# Editing a minibinder against the molybdopterin synthase catalytic subunit

A histidine sat partway along a strand of the target, the molybdopterin synthase catalytic subunit, with a glutamate from an 84-residue minibinder resting against it. All structures and binding outcomes described here were computed, and none was measured.

Target sequence: MALEDVIKKIKSNPEYTKCGMVLYHNGIVRETSRAGDSVKSLKVHVDWPGVENLIEMQKQREGIVDIVLEIYDEKILTPGEDVMVLAVAGDIRPNVKLVLSDTLEAIKTEFTSKEEVLQD

Starting binder: FGPHVLQVTLPARAADRALELMAENFGDGEVIINEPYQAIGDPDVDITMRFAQDSRRDSEDLARILLREFPPEVLNPGRIRILS

Modelled complex:
Amino acid sequence: MALEDVIKKIKSNPEYTKCGMVLYHNGIVRETSRAGDSVKSLKVHVDWPGVENLIEMQKQREGIVDIVLEIYDEKILTPGEDVMVLAVAGDIRPNVKLVLSDTLEAIKTEFTSKEEVLQD
Amino acid sequence: FGPHVLQVTLPARAADRALELMAENFGDGEVIINEPYQAIGDPDVDITMRFAQDSRRDSEDLARILLREFPPEVLNPGRIRILS
């Protein structure tokens, strides 16, 4: 899913004009792992009920206007491809940053798992 | 002459301070952060900053502010791009 599609969804929200900030996190497949190994591919497994409930709850936080997530589930991705886009739109930077940080952390640690294939 | 976009590459640990400086000096706007999905720690990230009333002068002013704030090993002119 392209970043452009997420931007369109955010800007289509009737309350978009209440936003002072929109923050987009675009997660990309890295060519090297944290240990420095070359990455061949990445696949992500998504707990959709968990993610959907998380987003619904995070949308209720102070100053939040909208949250949009697009993430590739069960797809083999190669270096340079997008894995996910998470957008948080809200009134001011502190509220937006806090909610994006919390939401991203929960997605990556609680509601997804990853399978990384290394090149030899 | 139209709106401009400021792009910077810096360590993830510096991203929050960069966004704070944008908000303090030019108000909030749209920010895109590109970072490795599978990385934990302090990878380099690309930040694209678009202001609500963006202009080339505002992008250049923010670039100077950011260069003043961070040491050269974190941010230097080679890691900054102004796009239109």

In the starting model, the binder's second strand and its flanking loops ran alongside target residues Gly20 to Ile28, joined to them by backbone hydrogen bonds. Each trial was made on the best design so far, called the baseline.

## Trial 1: E35D, P43D and R50L

Binder Glu35 lay against target His25 and paired through its backbone with Asn26 and Ile28, while binder Pro43 and Arg50 had no lasting target contact. Predicted affinity declined from the baseline, so the edits were dropped.

Asp35 kept the pairing and hydrogen-bonded to target His25, Asp43 formed a salt bridge with target Arg30, and Leu50 stayed out of contact. The shorter aspartate may have given up useful packing, but no edit was isolated.

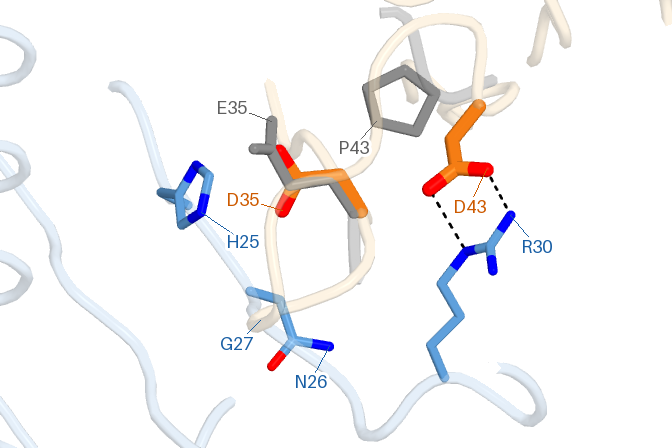
E35D and P43D near target His25, Asn26 and Arg30, with old side chains gray, new ones orange and target residues blue. Here and below, any dashes link polar atoms that lie close in one sampled model; a bond that most other predictions lack is treated as absent in the text.

## Trial 2: E35D and P36K

The same shortening of Glu35 came with a lysine in place of binder Pro36, which had rested on target Arg30. This binder was predicted to bind far more weakly than the baseline.

No reliable bound arrangement emerged. Lysine lacks proline's backbone restraint and would bring a positive charge near the arginine, either of which could have hurt.

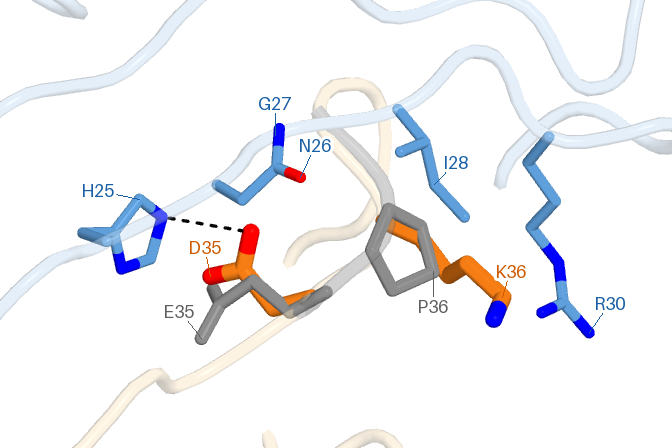
E35D and P36K with target His25, Asn26, Ile28 and Arg30.

## Trial 3: P3R

Binder Pro3, in a loop near the N-terminus, had no persistent partner on the target. The computed effect of arginine was neutral for binding, and the baseline stayed.

Arg3 found no partner either, probably because it lay too far from the target.

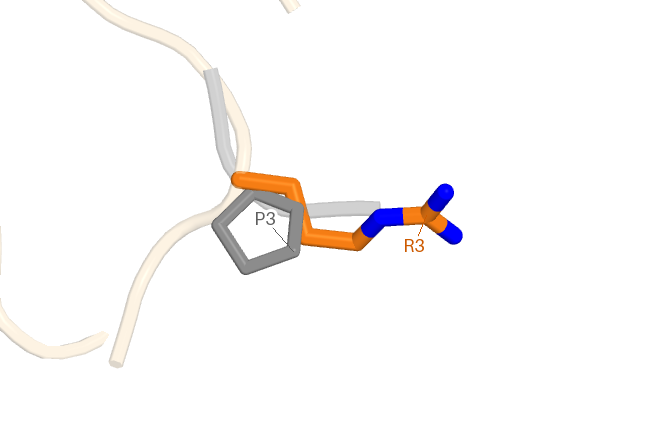
P3R, with no target residue near enough to draw.

## Trial 4: D28N, G29R and E35Q

Binder Asp28 touched target Gly20 and Met21 and hydrogen-bonded to the backbone of Arg93. Binder Gly29 paired with target Gly20 and Val22, and Glu35 lay on target His25. Predicted affinity fell far below the baseline.

Asn28 lost the Arg93 bond and Arg29 lost the backbone pairing, although Gln35 kept its contacts and binder Ala23 settled against Arg93. A bulky replacement for glycine may have prevented the backbones from approaching closely.

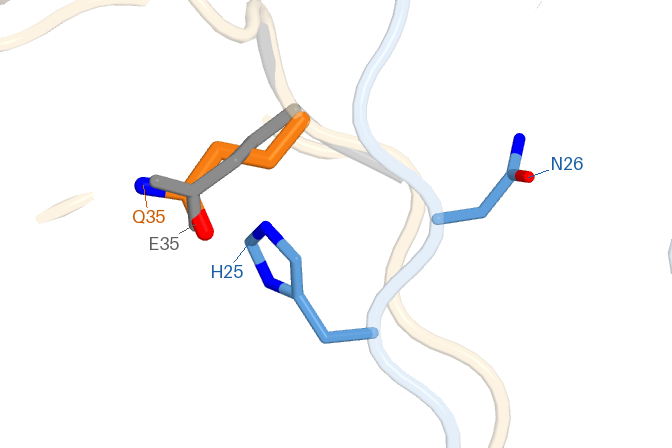
E35Q beside target His25 and Asn26.

## Trial 5: E20M, E35D and Y37R

Binder Glu20, in the first helix, grazed target Arg93, and Glu35 contacted target His25. The binder's loop residue Tyr37 nestled against target Val44, Val83, Met84 and Lys108, with hydrogen bonds to Ile28, Lys108 and Thr112. This variant was expected to bind much more weakly than the baseline.

Its placement was too uncertain to read contacts from. A charged arginine would plausibly suit that largely hydrophobic patch poorly, though the other edits may have contributed.

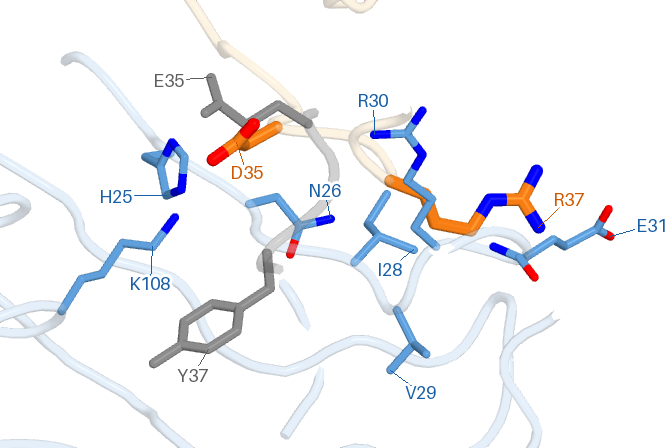
Y37R and E35D laid onto the earlier pose, with target His25, Ile28, Arg30 and Lys108.

## Trial 6: D28S and Y37T

These edits shortened binder Asp28, which bonded to target Arg93, and Tyr37, which covered the hydrophobic patch. The modelled effect was strongly unfavorable for binding.

The complex had no dependable geometry. Threonine probably could not span the patch as the ring had, and serine may have missed the Arg93 bond.

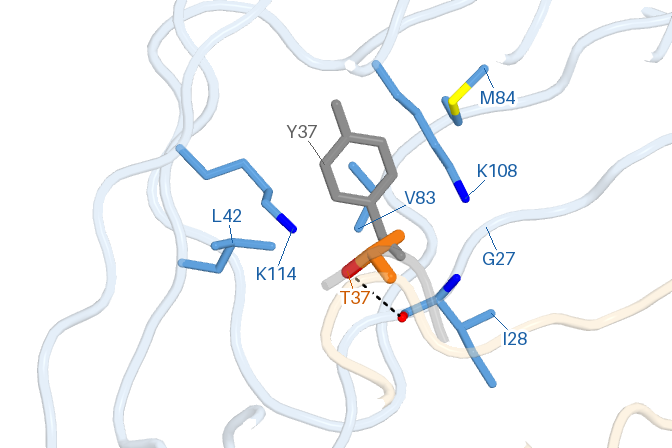
Y37T with target Leu42, Val83, Met84 and Lys108.

## Trial 7: D16N, E30L and Y37H

Binder Asp16, in the first helix, formed a salt bridge with target Lys97. Binder Glu30, on the pairing strand, bridged to target Lys11 and hydrogen-bonded to Tyr16, while binder Tyr37 occupied its patch. Computed affinity dropped steeply from the baseline.

The binder could not be placed with confidence. Histidine is aromatic but smaller and more polar than tyrosine, which may have mattered, as may the removal of the acidic groups.

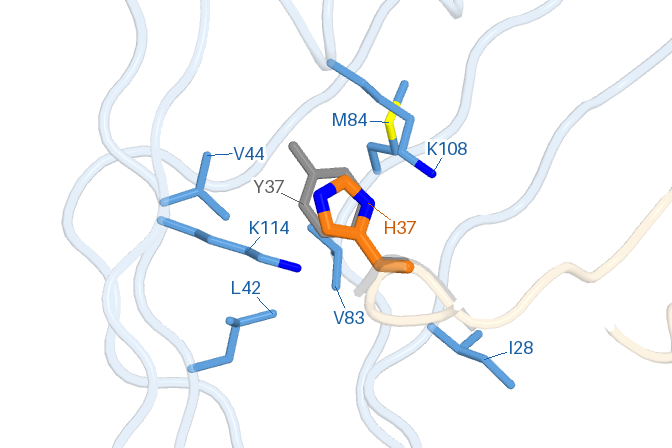
Y37H among target Leu42, Val44, Val83 and Met84.

## Trial 8: A23M

Binder Ala23, in the first helix, only brushed target Arg93. With methionine there, the binder was predicted to bind more weakly than the baseline.

Met23 packed against target Met21 and Arg93. These added contacts do not explain the decline.

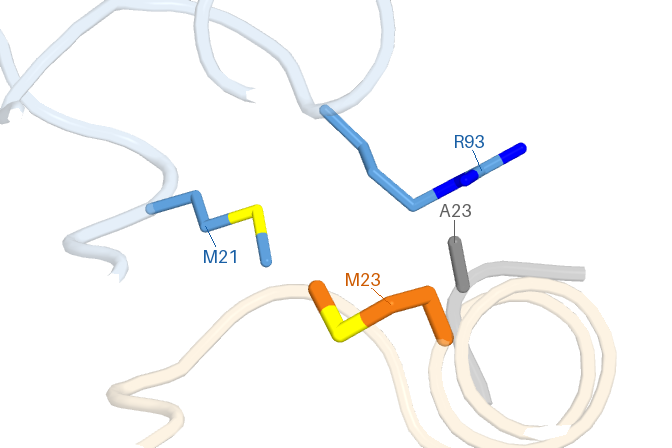
A23M beside target Met21 and Arg93.

## Trial 9: Q38P

The binder's loop residue Gln38 touched target Val29, Arg30 and Lys114, and hydrogen-bonded to Glu116 and the Arg30 backbone. The predicted effect was about neutral, and the edit was not kept.

Pro38 still lay against Arg30 and Lys114 but lacked the glutamine's hydrogen bonds. Binder Tyr37 traded its bonds to target Lys108 and Thr112 for a backbone bond with Arg30, which binder Ile40 now also touched. Gains and losses may have cancelled.

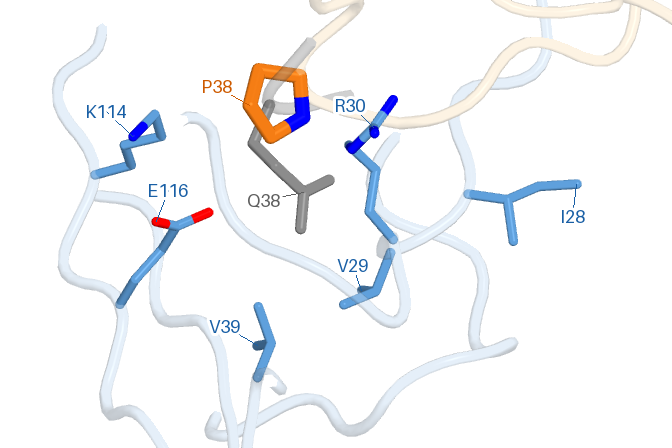
Q38P with target Val29, Arg30, Lys114 and Glu116.

## Trial 10: Y37G

This edit alone removed the binder ring that lay on target Val44, Val83 and Met84. Predicted affinity showed a large decline from the baseline.

No convincing complex formed in the model. Lost packing, perhaps with a looser loop, was the likely cause, consistent with the earlier Tyr37 replacements.

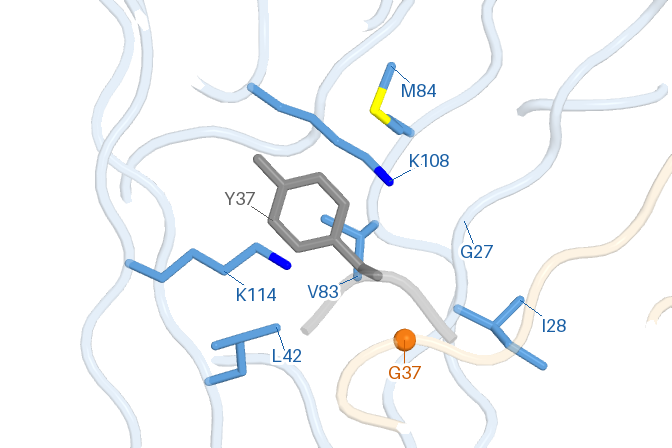
Y37G with target Ile28, Leu42, Val83 and Met84.

## Trial 11: G29N and P36I

Binder Gly29 paired with target Gly20 and Val22 at one end of the strand, and binder Pro36 met target Arg30 at the other. This binder was computed to bind far more weakly than the baseline.

Its position on the target was unresolved. Glycine and proline both have unusual backbone preferences, so either replacement might have distorted an end of the strand.

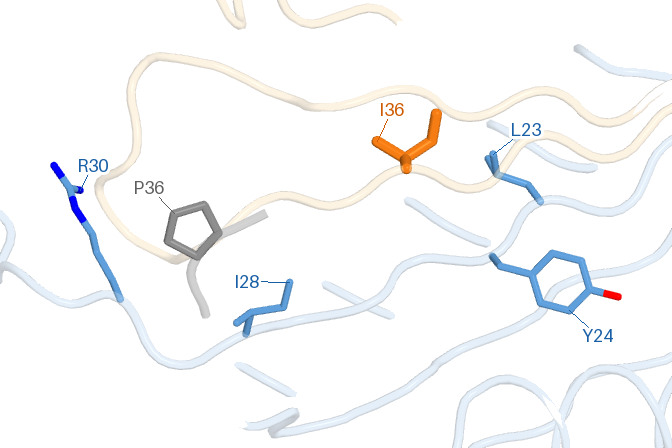
P36I laid onto the earlier pose, with target Leu23, Tyr24, Ile28 and Arg30.

## Trial 12: D28S, N34W and P36A

Binder Asp28 had bonded to target Arg93, binder Asn34 to target Asn26, and Pro36 had leaned on target Arg30. The expected effect on binding was highly unfavorable.

The model offered no trustworthy contacts. Tryptophan may have crowded the strand, but changes at positions 28 and 36 had also accompanied earlier large losses.

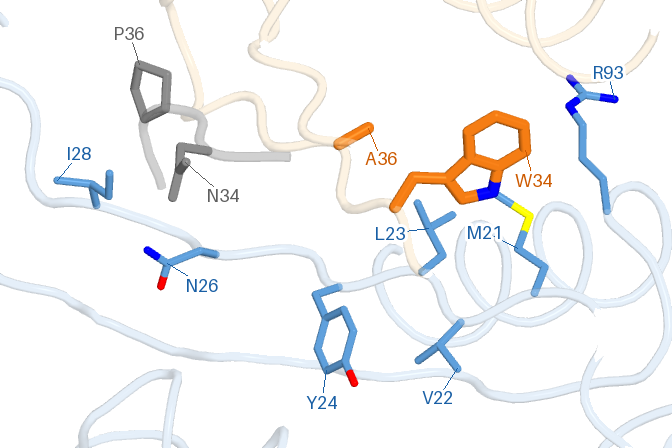
N34W and P36A laid onto the earlier pose, with target Tyr24, Asn26 and Ile28.

## Trial 13: D16Y, E30F and E35V

Three acidic residues of the still unchanged starting binder were replaced: Asp16 by target Lys97, Glu30 by target Lys11 and Tyr16, and Glu35 by target His25. Predicted affinity improved greatly, and this became the baseline.

Binder Tyr16 lay along target Lys97, Phe30 packed against target Tyr16 and Val22, and Val35 kept the glutamate's contacts. Binder Leu19, Asp28 and Gln38 gained packing with target Met21, Ile92 and Leu42, respectively, while Val31 lost target Met21 and Tyr37 its bond to target Thr112. Covering nonpolar surface with phenylalanine was a plausible source of the gain, though this trial could not separate the edits.

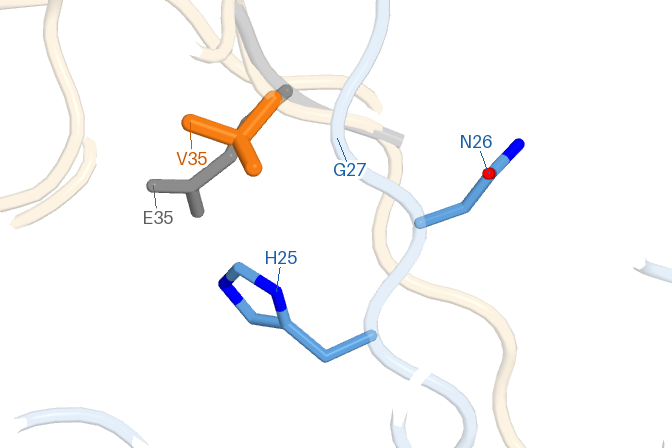
E35V beside target His25, Asn26 and Gly27.

## Trial 14: V31L and D42E

Binder Val31 paired with target Val22 and Tyr24 and touched Leu23, whereas the binder's loop residue Asp42 hardly reached target Arg34. The variant was predicted to bind much more weakly than the new baseline.

No well-defined binding mode remained. Leucine is larger than valine and lacks its strand-favoring beta branch, so it may have disturbed the pairing, although D42E could not be excluded.

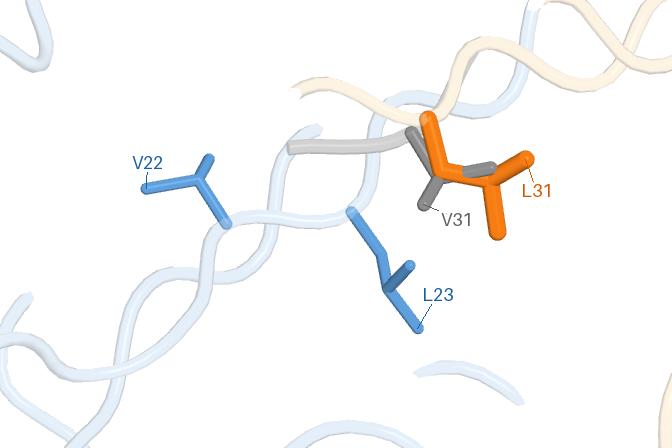
V31L beside target Val22 and Leu23.

## Trial 15: E20K and Y37P

Binder Glu20 skimmed target Arg93. In this baseline, Tyr37 contacted target Gly27, Leu42, Val44, Val83, Met84 and Lys114, and paired with Ile28. The computed effect was severely unfavorable for binding.

The binder again had no credible placement. Proline supplies neither an aromatic ring nor a backbone NH, so it probably compromised both packing and pairing. Lysine near Arg93 may have added repulsion.

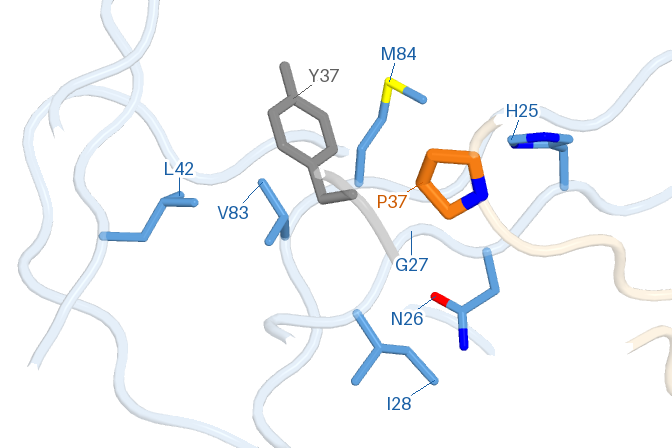
Y37P laid onto the earlier pose, with target Ile28, Leu42, Val83 and Met84.

## Trial 16: N34T and V35E

Binder Asn34 hydrogen-bonded to target Asn26 and touched Ile28. Binder Val35, here returned to glutamate, rested on target His25. Predicted affinity improved over the baseline, and both edits were carried forward.

Thr34 packed against Asn26 and Ile28, and Glu35 retained valine's contacts. Binder Phe1 reached target Ile7 and Ala23 reached target Arg93, while Phe30 lost target Tyr16, and Tyr37 and Gln38 lost target Leu42. Threonine's preference for strands may have helped, but its share was not isolated.

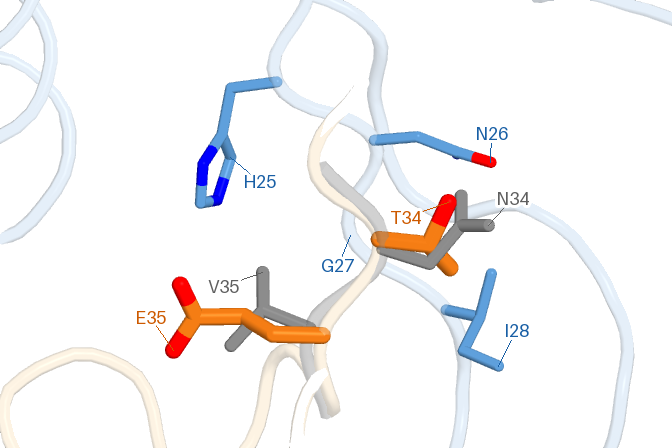
V35E and N34T with target His25, Asn26 and Ile28.

## Trial 17: V31Y and I33M

Binder Val31 and Ile33 both pressed on target Leu23 from the middle of the paired strand. This binder was expected to bind far more weakly than the baseline.

Backbone pairing survived, and Tyr31 touched target Met21 as well as Leu23, but Met33 lost Leu23. Binder Leu19 shifted from target Met21 and Arg93 to Lys97, binder Glu20 formed a salt bridge with Arg93, and Phe1 left target Ile7. The large ring may have disturbed the seating of the neighboring helix.

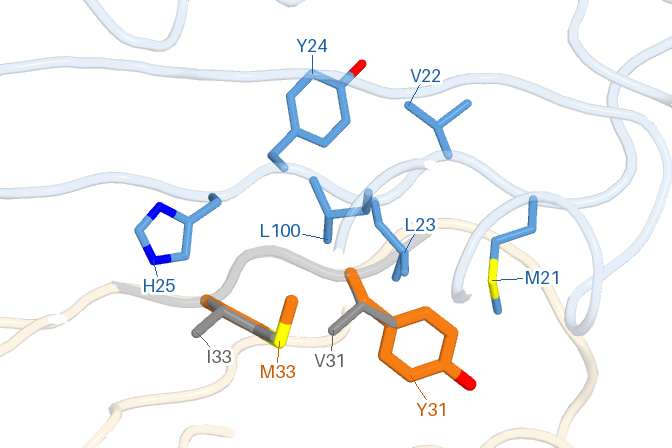
I33M and V31Y with target Met21, Leu23, His25 and Leu100.

## Trial 18: I33T

Binder Ile33, which touched target Leu23 and paired with Tyr24 and Asn26, was now changed alone. The modelled effect was roughly neutral for binding, so isoleucine stayed.

Thr33 kept the pairing but lost Leu23, which binder Leu19 picked up, and Thr34 gained a hydrogen bond to target Asn26. Packing from position 33 thus seemed replaceable. That cast suspicion on V31Y in the previous trial, although threonine preserves a beta branch that methionine lacks.

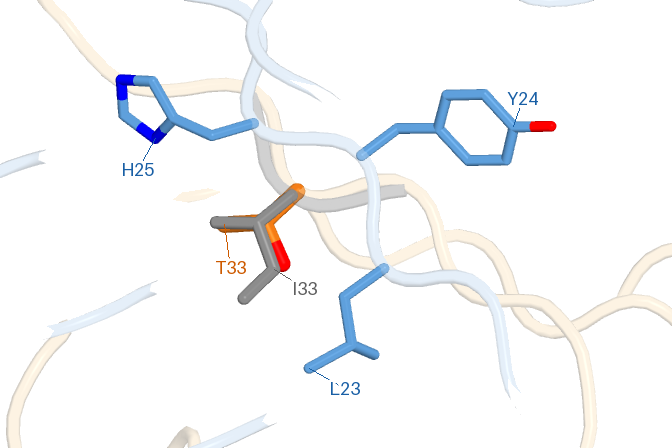
I33T beside target Leu23, Tyr24 and His25.

## Trial 19: Y16D

Binder Tyr16, lying along target Lys97, was returned to the original aspartate. Predicted affinity improved over the baseline, and the edit was kept.

Asp16 still packed against the lysine and restored the salt bridge, while binder Leu19 lost target Met21 and Arg93, and Ala23 also left Arg93. Charge pairing probably suited this spot better than a ring, suggesting that trial 13 had gained despite D16Y.

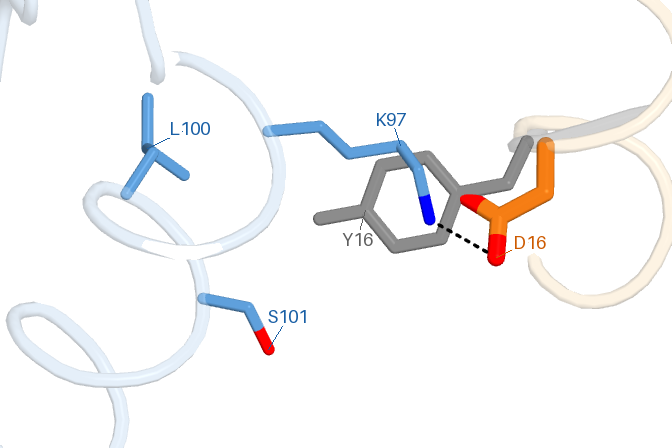
Y16D with target Lys97, Leu100 and Ser101.

## The resulting design: E30F and N34T

The best design came from trial 19. It differed from the start only by E30F and N34T, and was predicted to bind far better, with a confidently modelled interface.

Final binder: FGPHVLQVTLPARAADRALELMAENFGDGFVIITEPYQAIGDPDVDITMRFAQDSRRDSEDLARILLREFPPEVLNPGRIRILS

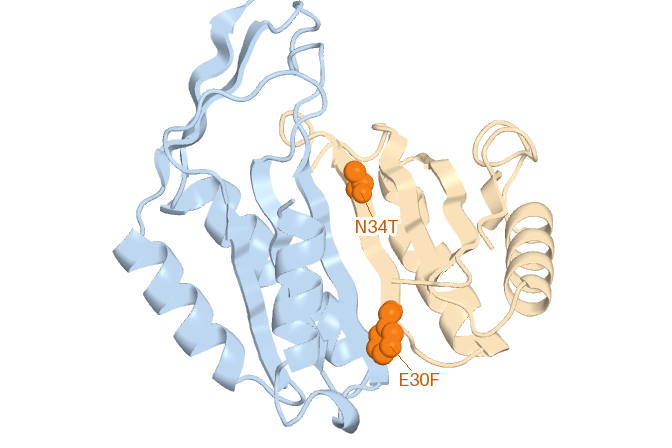
The final complex, with the target pale blue, the binder pale orange and the side chains changed by E30F and N34T as orange spheres.

## What this target wants from a binder

The predictions favored a binder whose residues 29 to 37 paired backbone to backbone with target Gly20 to Ile28. Along that stretch they favored glycine at 29, phenylalanine at 30 against target Tyr16 and Val22, a compact valine at 31, and threonine at 34 beside glutamate at 35. Most of these preferences were inferred from combined edits. Single edits gave firmer support for tyrosine at 37, on the target's Val44, Val83 and Met84 patch, and for aspartate over tyrosine at 16, opposite target Lys97.

The binder tolerated arginine at 3, threonine at 33 and proline at 38. The predictions argued against replacing its Tyr37 or putting methionine at 23 and, less directly, against enlarging Gly29 or Val31, shortening Glu35 to aspartate, or changing Asp28 or Pro36.